# An antibody Fv against primosomal protein N'

The starting design was an antibody Fv modelled against primosomal protein N' (replication factor Y), a superfamily II helicase from Enterobacterales. All structures and binding effects described here were computed, not measured.

Target sequence: MDAYCPDCQQPMVWRASDRQQGTQHSGNDQYYCEACQRDFLRLALCPECEPPLQVLRACGAENYLCTNGHGLISRSRVVVRYQPQ

Starting design: VH: EVQLVESGGGLEQPGGSLRLSCAGSGFTFSESALTWVRQAPGKGLEWVSSIGRSEDSTYYADSVKGRFTISRDNSKNTLYLQMNSLRAEDTAVYYCAKISYGVYSPKNPGEGMVWGQGTTVTVSS VL: DIVMTQSPLSLPVTPGEPASISCRSSQSLLYSTNVNFLDWYLQKSGQSPQLLIYLGSNRFSGVPDRFSGSGSGTDFTLKISRVEAEDVGFYYCMQVLQVSVTFGQGTKLEIK

The two are predicted to dock like this:
């Protein structure tokens, strides 16, 4: 919903979530910029040290864990970046 | 233009000290994790130390723990590496790097990967 | 720390022939499907490292299409489909999953 293209700043359309069986890095959502005709992957990064957060999904909840010693990160503090595909 | 410029290298004796500086420009310095990487003559790249957006988030290679201290001054857009108890094996070119864990973006070039030109540290008797 | 292991460490190649460099990590670098936090760098003599491939398989701007990255999890490959004289230098894989980034030992690519 609140996804804006990093290249053109237009709203992007959500696509299916990336899902991976048996990993702790459960998927990030794909987004499509209609103006740029390009897909983007949403990455969740640590606000303290910048590397990617481990995304843990269970029972309808989504938790973000920094494995560089910052523990659980509240959703409002997550740094979001969009990688072009 | 996004730049990182290292300075402070030089010749020291074993047991001596040096402080390296890295001046950043063209990007939001305070929002970037920063890294020191070194390369001994004729050798490969070796990670030395990193600092997160938070100045308390510091990380060191085992080879430098207890001897080197990474710090940052966001008001001066400058990263530091204090090197104490220098050894001959610390001889290297030291690079400052902004390593992006995110997306290259033409609209936000400061969010890309940036390496400085390096500064040379020589430790010999 | 995540240990990165490259092979070969020395790679003499006849111009126009393909080259392949392998990189293995001690831990999975997979973040999501087709997203691995692994970069490839080329360092030419007297220069700072330059990015070739980011996040496993994405070619950086301006990098010729003869360079490609592949692999997932713990095993990665950089391929050069036709080596040119300008490709000479040291190649490094680097993990960017953790703040304590680590490098492979480097592969010296040279023309025989």
């Amino acid at each position: 919903m609140d996804a804006y293209c990093p290249d053109c700043q237009q709203p992007m359309v959500w696509r299916a979530s990336d899902r991976q069986q048996g990993t702790q890095h459960s998927g990030n959502d794909q987004y499509y910029c209609e103006a740029c005709q390009r897909d983007f992957l949403r990455l969740a990064l640590c606000p303290e040290c910048e590397p990617p957060l481990q995304v843990l999904r269970a029972c309808g909840a989504e938790n973000y864990l920094c494995t560089n010693g910052h523990g659980l990160i509240s959703r409002s503090r997550v740094v979001v970046r969009y990688q072009p595909q | 233009e996004v730049q990182l410029v290292e300075s402070g290298g030089g010749l020291e004796q074993p047991g001596g000290s040096l402080r390296l500086s890295c001046a950043g420009s063209g990007f939001t310095f305070s929002e970037s994790a920063l890294t020191w990487v070194r390369q001994a003559p004729g050798k490969g790249l070796e990670w030395v130390s990193s600092i997160g957006r938070s100045e308390d988030s510091t990380y060191y290679a085992d080879s430098v723990k207890g001897r080197f201290t990474i710090s940052r001054d966001n008001s001066k857009n400058t990263l530091y590496l204090q090197m104490n108890s220098l050894r001959a094996e610390d001889t290297a070119v030291y690079y400052c790097a902004k390593i992006s864990y995110g997306v290259y973006s033409p609209k936000n070039p400061g969010e890309g990967m940036v390496w400085g030109q390096g500064t040379t540290v020589t430790v010999s008797s | 720390d995540i240990v990165m292991t490259q092979s070969p460490l020395s790679l003499p190649v006849t111009p126009g022939e393909p080259a392949s460099i392998s990189c293995r990590s001690s831990q999975s670098l997979l973040y999501s499907t087709n997203v691995n936090f692994l970069d490839w760098y080329l360092q030419k003599s007297g220069q700072s490292p330059q990015l070739l491939i980011y996040l496993g398989s994405n070619r950086f701007s301006g990098v010729p299409d003869r360079f490609s990255g592949s692999g997932s999890g713990t095993d990665f490959t950089l391929k050069i489909s036709r080596v040119e004289a300008e490709d000479v230098g040291f190649y490094y894989c680097m993990q960017v999953l953790q703040v304590s980034v680590t490098f492979g030992q480097g592969t010296k690519l040279e023309i025989k």

Numbering is sequential along each chain, and residues without a heavy-chain or light-chain label belong to the target.

Heavy-chain CDR-H1 and CDR-H2 met the target around Glu48, Glu50, Asn68 and His70. CDR-H3 reached from Pro51 to the Arg81–Pro84 strand and the loop bearing Pro6 and Asp7. Light-chain CDR-L1 covered Leu41, Leu43 and Pro52.

## Heavy-chain Y101R and light-chain N34G

Heavy-chain Tyr101 lay against Glu50, Pro51 and Pro52, while light-chain Asn34 had no lasting contact. With both changes, predicted binding was stronger, and this variant became the parent sequence.

The arginine touched Leu45, Glu50 and Pro51, and its backbone hydrogen-bonded to Arg81. The glycine backbone bonded to Asn28. A long, positive side chain may suit the surface beside acidic Glu50, although either change could have contributed.

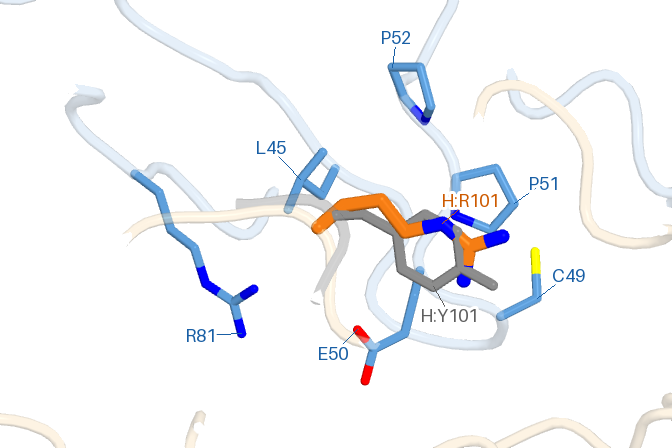
Heavy-chain Y101R, old side chain gray and new orange, with target Leu45, Glu50, Pro51 and Arg81 in blue. In every panel, a dashed line is a polar contact in that particular model; the text follows the consensus of the predictions, so the two can differ.

## Light-chain Y31T and V99Y

Light-chain Tyr31 rested on Leu43, Pro52 and Leu53 and hydrogen-bonded to the backbones of Ala44 and Leu53. Light-chain Val99 touched Asn68. Predicted binding was far weaker, and the parent sequence was kept.

The variant could not be placed reliably on the target, so loss of the original tyrosine's fit is only a possible cause.

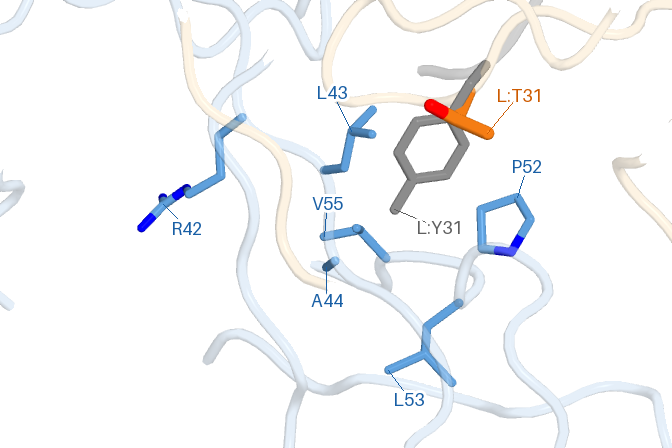
Light-chain Y31T, overlaid on the earlier pose, near target Leu43, Ala44, Pro52 and Leu53.

## Heavy-chain R101L and light-chain G34Q

Heavy-chain Arg101 contacted Leu45, Glu50, Pro51 and Arg81, and light-chain Gly34 bonded to Asn28. Replacing them was expected to reduce affinity, and neither change was retained.

Leucine kept the nonpolar contacts but lost Glu50 and Arg81, while glutamine bonded to Gln30. The missing polar partners may have outweighed that new bond.

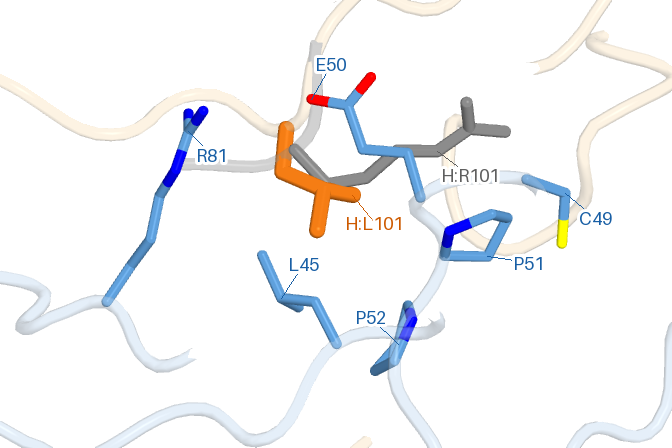
Heavy-chain R101L near target Leu45, Glu50, Pro51 and Arg81.

## Heavy-chain E55G

Heavy-chain Glu55, in CDR-H2, had no consistent partner on the target. Glycine was expected to enhance affinity and joined the parent sequence.

It only grazed Glu48, but heavy-chain Ser54 gained a hydrogen bond to that residue, and heavy-chain Arg53 settled against Pro47. Removing a negative charge near an acidic loop, or freeing the backbone, probably helped these neighbours fit.

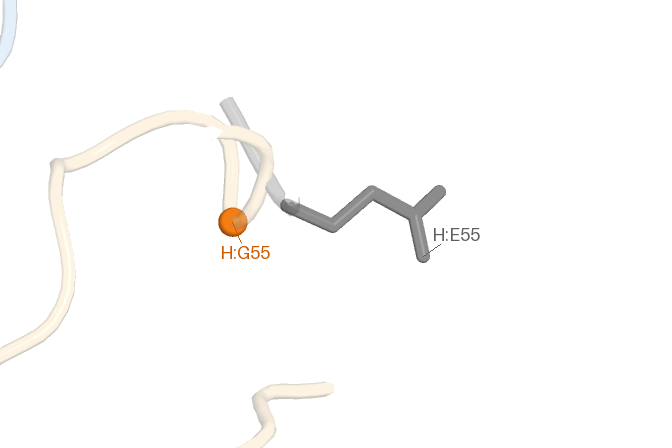
Heavy-chain E55G, with no target residue near enough to draw.

## Heavy-chain G112Q and light-chain S32G

Heavy-chain Gly112 made no persistent contact, and light-chain Ser32 brushed Gly27 and Val55. Predicted binding was stronger, so both changes were carried forward.

The new glycine formed a backbone-to-backbone hydrogen bond with Gly22, perhaps through a conformation that glycine adopts more easily. Heavy-chain Tyr104 also engaged Pro6 and Asp7. The glutamine found no stable partner, and its contribution remained unclear.

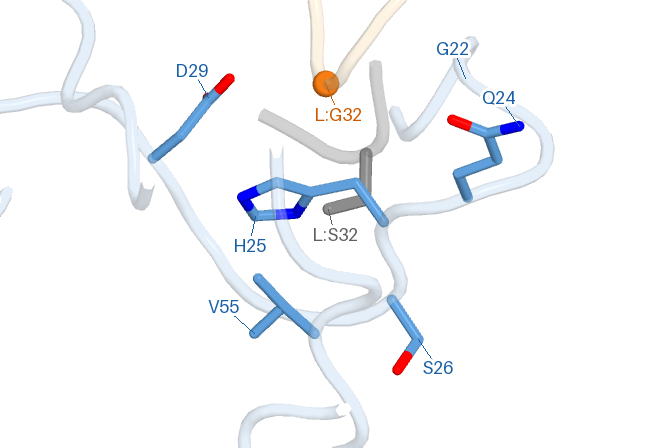
Light-chain S32G near target Gly22, Gln24, His25 and Val55.

## Heavy-chain R101M

Heavy-chain Arg101 lay along Leu45, Glu50 and Pro51, with its backbone bonded to Arg81. Methionine made predicted binding far weaker and was rejected.

It still touched Glu50 and Pro51 but lost Leu45 and Arg81, and heavy-chain Tyr104 lost its bonds to Asp7 and Arg38. Because methionine is also long and flexible, this single change suggests that arginine's charged end mattered.

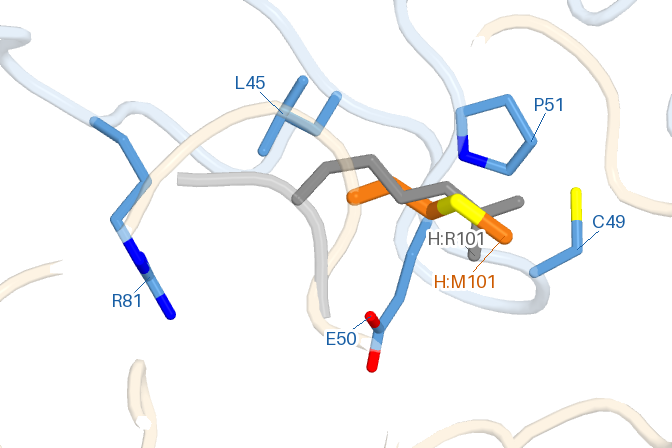
Heavy-chain R101M beside target Leu45, Glu50, Pro51 and Arg81.

## Heavy-chain E111D and M113D

In CDR-H3, heavy-chain Glu111 leaned on Arg81, while heavy-chain Met113 had no regular contact. The two aspartates were expected to reduce affinity and were dropped.

Heavy-chain Asp111 gained a salt bridge to Arg81, but heavy-chain Arg101 lost Leu45, and heavy-chain Tyr104 lost Pro6 and its bond to Asp7. Rearranging the loop may have cost more than the salt bridge returned.

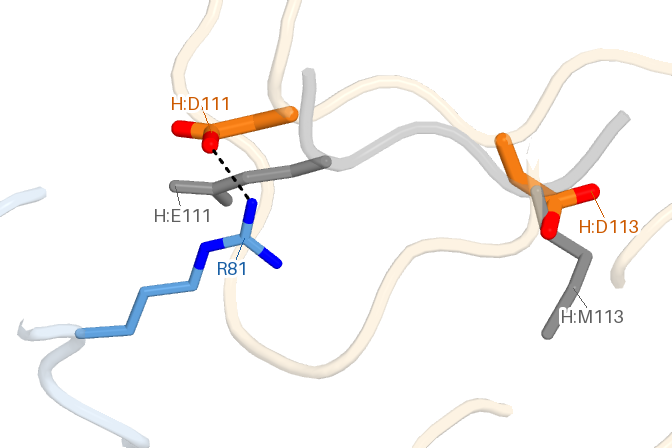
Heavy-chain E111D and M113D with target Arg81.

## Light-chain G32R

Light-chain Gly32 shared a backbone hydrogen bond with Gly22. With arginine there, predicted binding was weaker, so glycine stayed.

The arginine reached Val55 but lost the Gly22 bond and approached positively charged Arg57. Light-chain Thr33 also lost its bonds to Asp29. Both repulsion and a less accommodating backbone are plausible causes.

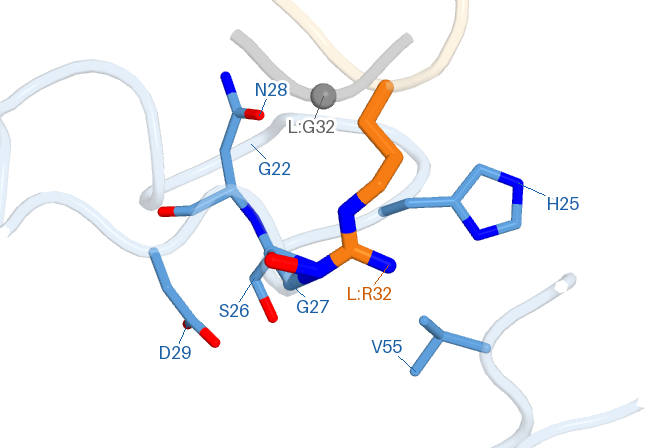
Light-chain G32R near target Gly22, Asp29 and Val55.

## Heavy-chain Y104S and light-chain Y31S

Heavy-chain Tyr104 touched Pro6 and Pro84 and bonded to Asp7 and Arg38. Light-chain Tyr31 now sat among Gln24, His25, Leu43 and Pro52, bonded to the Leu53 backbone. The variant was expected to reduce affinity greatly and was set aside.

The Fv moved on the target. The heavy-chain serine only skimmed Pro6 and Arg81, and the light-chain serine held no contact. Serine keeps a hydroxyl but probably lacked the rings' reach and surface.

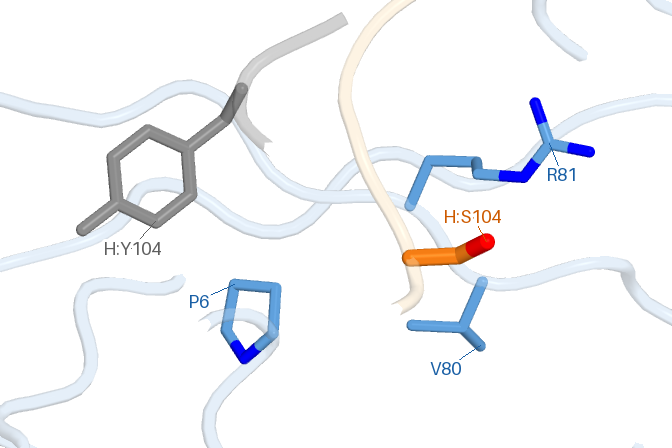
Heavy-chain Y104S, with the old binder overlaid on the new pose, near target Pro6, Val80 and Arg81.

## Heavy-chain S100W and light-chain G32S

Heavy-chain Ser100 lightly touched Glu50 and Arg81, and light-chain Gly32 bonded to Gly22. Predicted binding was much weaker, leaving the parent sequence unchanged.

Tryptophan lay against Arg81 in an altered pose, and heavy-chain Tyr104 lost contacts with Asp7, Arg38 and Pro84. The serine merely brushed Val55. Added bulk and the missing Gly22 bond may both have contributed.

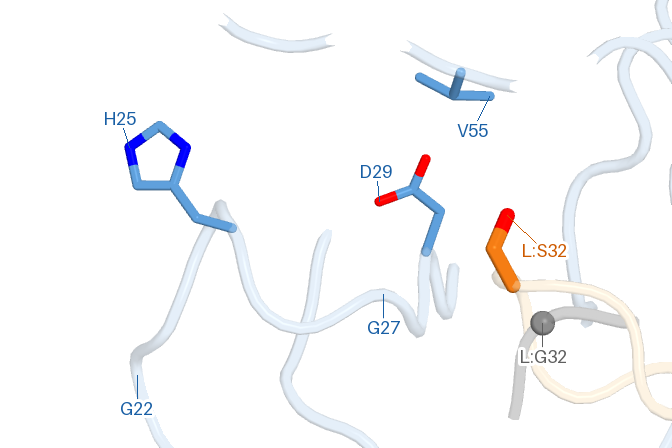
Light-chain G32S near target Gly22, His25 and Val55.

## Heavy-chain S32K and light-chain Y31L

Heavy-chain Ser32, in CDR-H1, grazed Glu50, while light-chain Tyr31 filled its site beside Leu43 and Pro52. These changes were expected to reduce affinity and were not adopted.

The lysine came close to Arg81, where like charges could repel. Leucine retained only Pro52, suggesting that hydrophobicity alone did not replace tyrosine.

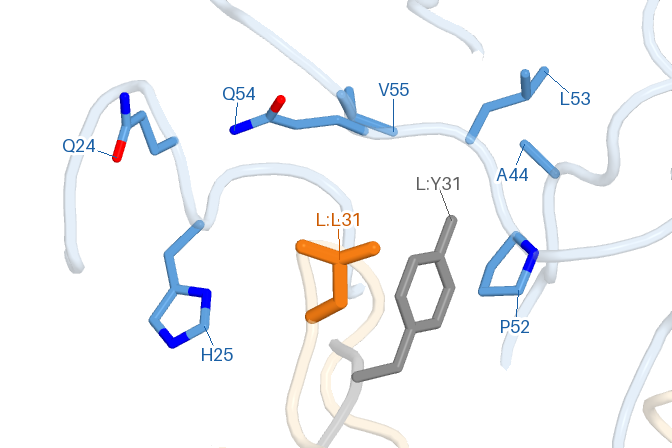
Light-chain Y31L near target Gln24, His25, Pro52 and Leu53.

## Heavy-chain G102N and light-chain L30N

Heavy-chain Gly102 made faint contact with Leu43, Arg81 and Gln83, and light-chain Leu30 rested on Gly22. The variant had far weaker predicted binding and was discarded.

The heavy-chain asparagine pressed against Arg81, which lost its bonds to the backbones of heavy-chain Arg101 and Gly110. The light-chain asparagine let go of Gly22. Crowding at Arg81 and a looser CDR-L1 could each explain the result.

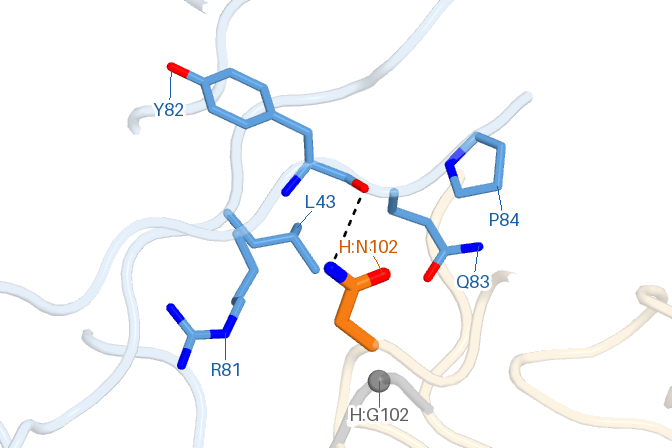
Heavy-chain G102N beside target Leu43, Arg81 and Gln83.

## Light-chain Y31Q

Light-chain Tyr31, which contacted Gln24, His25, Leu43, Pro52 and Leu53, was changed alone. Predicted binding was weaker, and tyrosine was retained.

Glutamine made only glancing contact with Asn28 and Pro52, and light-chain Thr33 lost its bonds to Asp29 and Gln30. The ring appeared both to fill its site and to steady the loop.

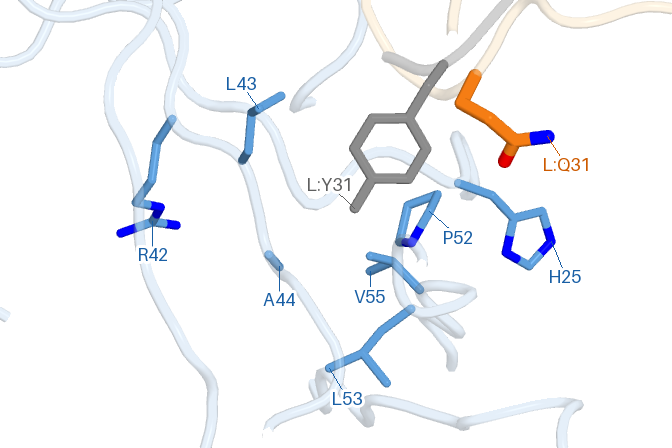
Light-chain Y31Q near target His25, Leu43, Pro52 and Leu53.

## Heavy-chain G102E and light-chain Y31S

Heavy-chain Gly102 skirted Leu43, Arg81 and Gln83, while light-chain Tyr31 covered Pro52 and bonded to Leu53. The pair of changes was expected to reduce affinity sharply and was not kept.

No dependable pose emerged, so contacts could not explain the result.

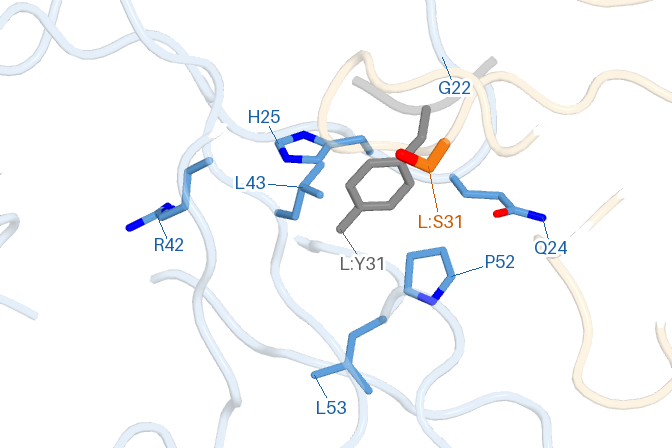
Light-chain Y31S, overlaid on the earlier pose, near target Gln24, Leu43, Pro52 and Leu53.

## Heavy-chain Y59K and light-chain Y31I

Heavy-chain Tyr59 lay against Asn68 and bonded to its backbone. Light-chain Tyr31 occupied its site between His25 and Pro52. Predicted binding was far weaker, and the parent sequence stood.

Lysine touched Asn68 without the hydrogen bond, isoleucine scarcely reached Pro52, and heavy-chain Tyr104 lost Asp7 and Arg38. Removing both rings and their bonds to the target backbone probably loosened the wider interface.

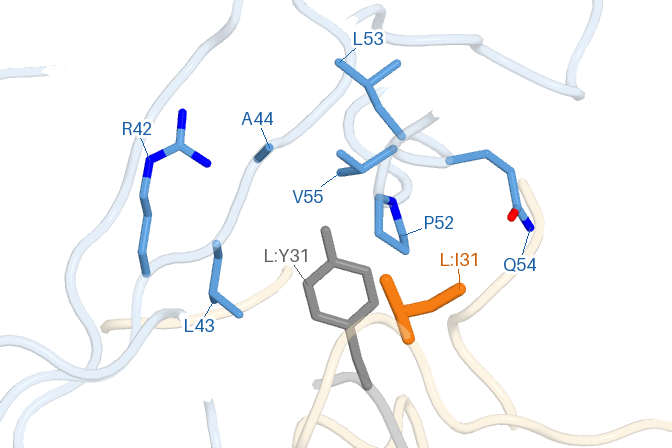
Light-chain Y31I near target Leu43, Pro52 and Leu53.

## Heavy-chain E55G, Y101R and G112Q with light-chain S32G and N34G

The best design combined these five changes. Its predicted binding was far stronger than the starting design's, with moderate confidence in the modelled interface.

Final design: VH: EVQLVESGGGLEQPGGSLRLSCAGSGFTFSESALTWVRQAPGKGLEWVSSIGRSGDSTYYADSVKGRFTISRDNSKNTLYLQMNSLRAEDTAVYYCAKISRGVYSPKNPGEQMVWGQGTTVTVSS VL: DIVMTQSPLSLPVTPGEPASISCRSSQSLLYGTGVNFLDWYLQKSGQSPQLLIYLGSNRFSGVPDRFSGSGSGTDFTLKISRVEAEDVGFYYCMQVLQVSVTFGQGTKLEIK

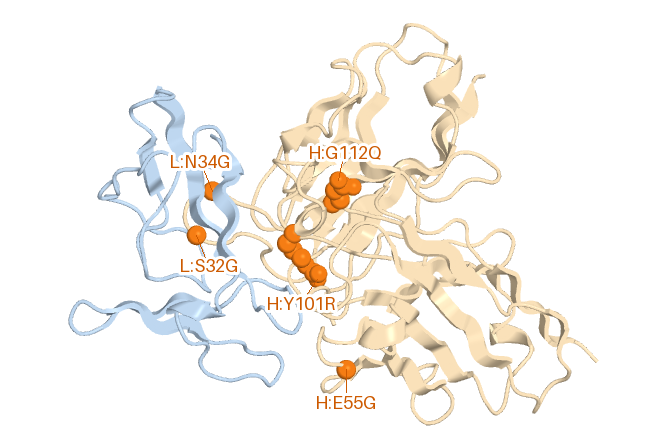
The final complex, target pale blue and binder pale orange, with side chains that differ from the start as orange spheres.

## What this target wants from a binder

The predictions favored arginine at heavy-chain 101, beside Leu45 and Glu50, and tyrosine at light-chain 31, covering Leu43 and Pro52 while bonding to the Leu53 backbone. They also favored glycine over glutamate at heavy-chain 55 and over arginine at light-chain 32. Single changes supported each preference.

Paired changes gave less direct support for tyrosines at heavy-chain 59 and 104, which combined packing with hydrogen bonds, and for small residues at heavy-chain 100 and 102. The predictions argued against replacing these interface tyrosines with nonaromatic residues, crowding Arg81, or bringing like charges near Glu48, Arg57 or Arg81.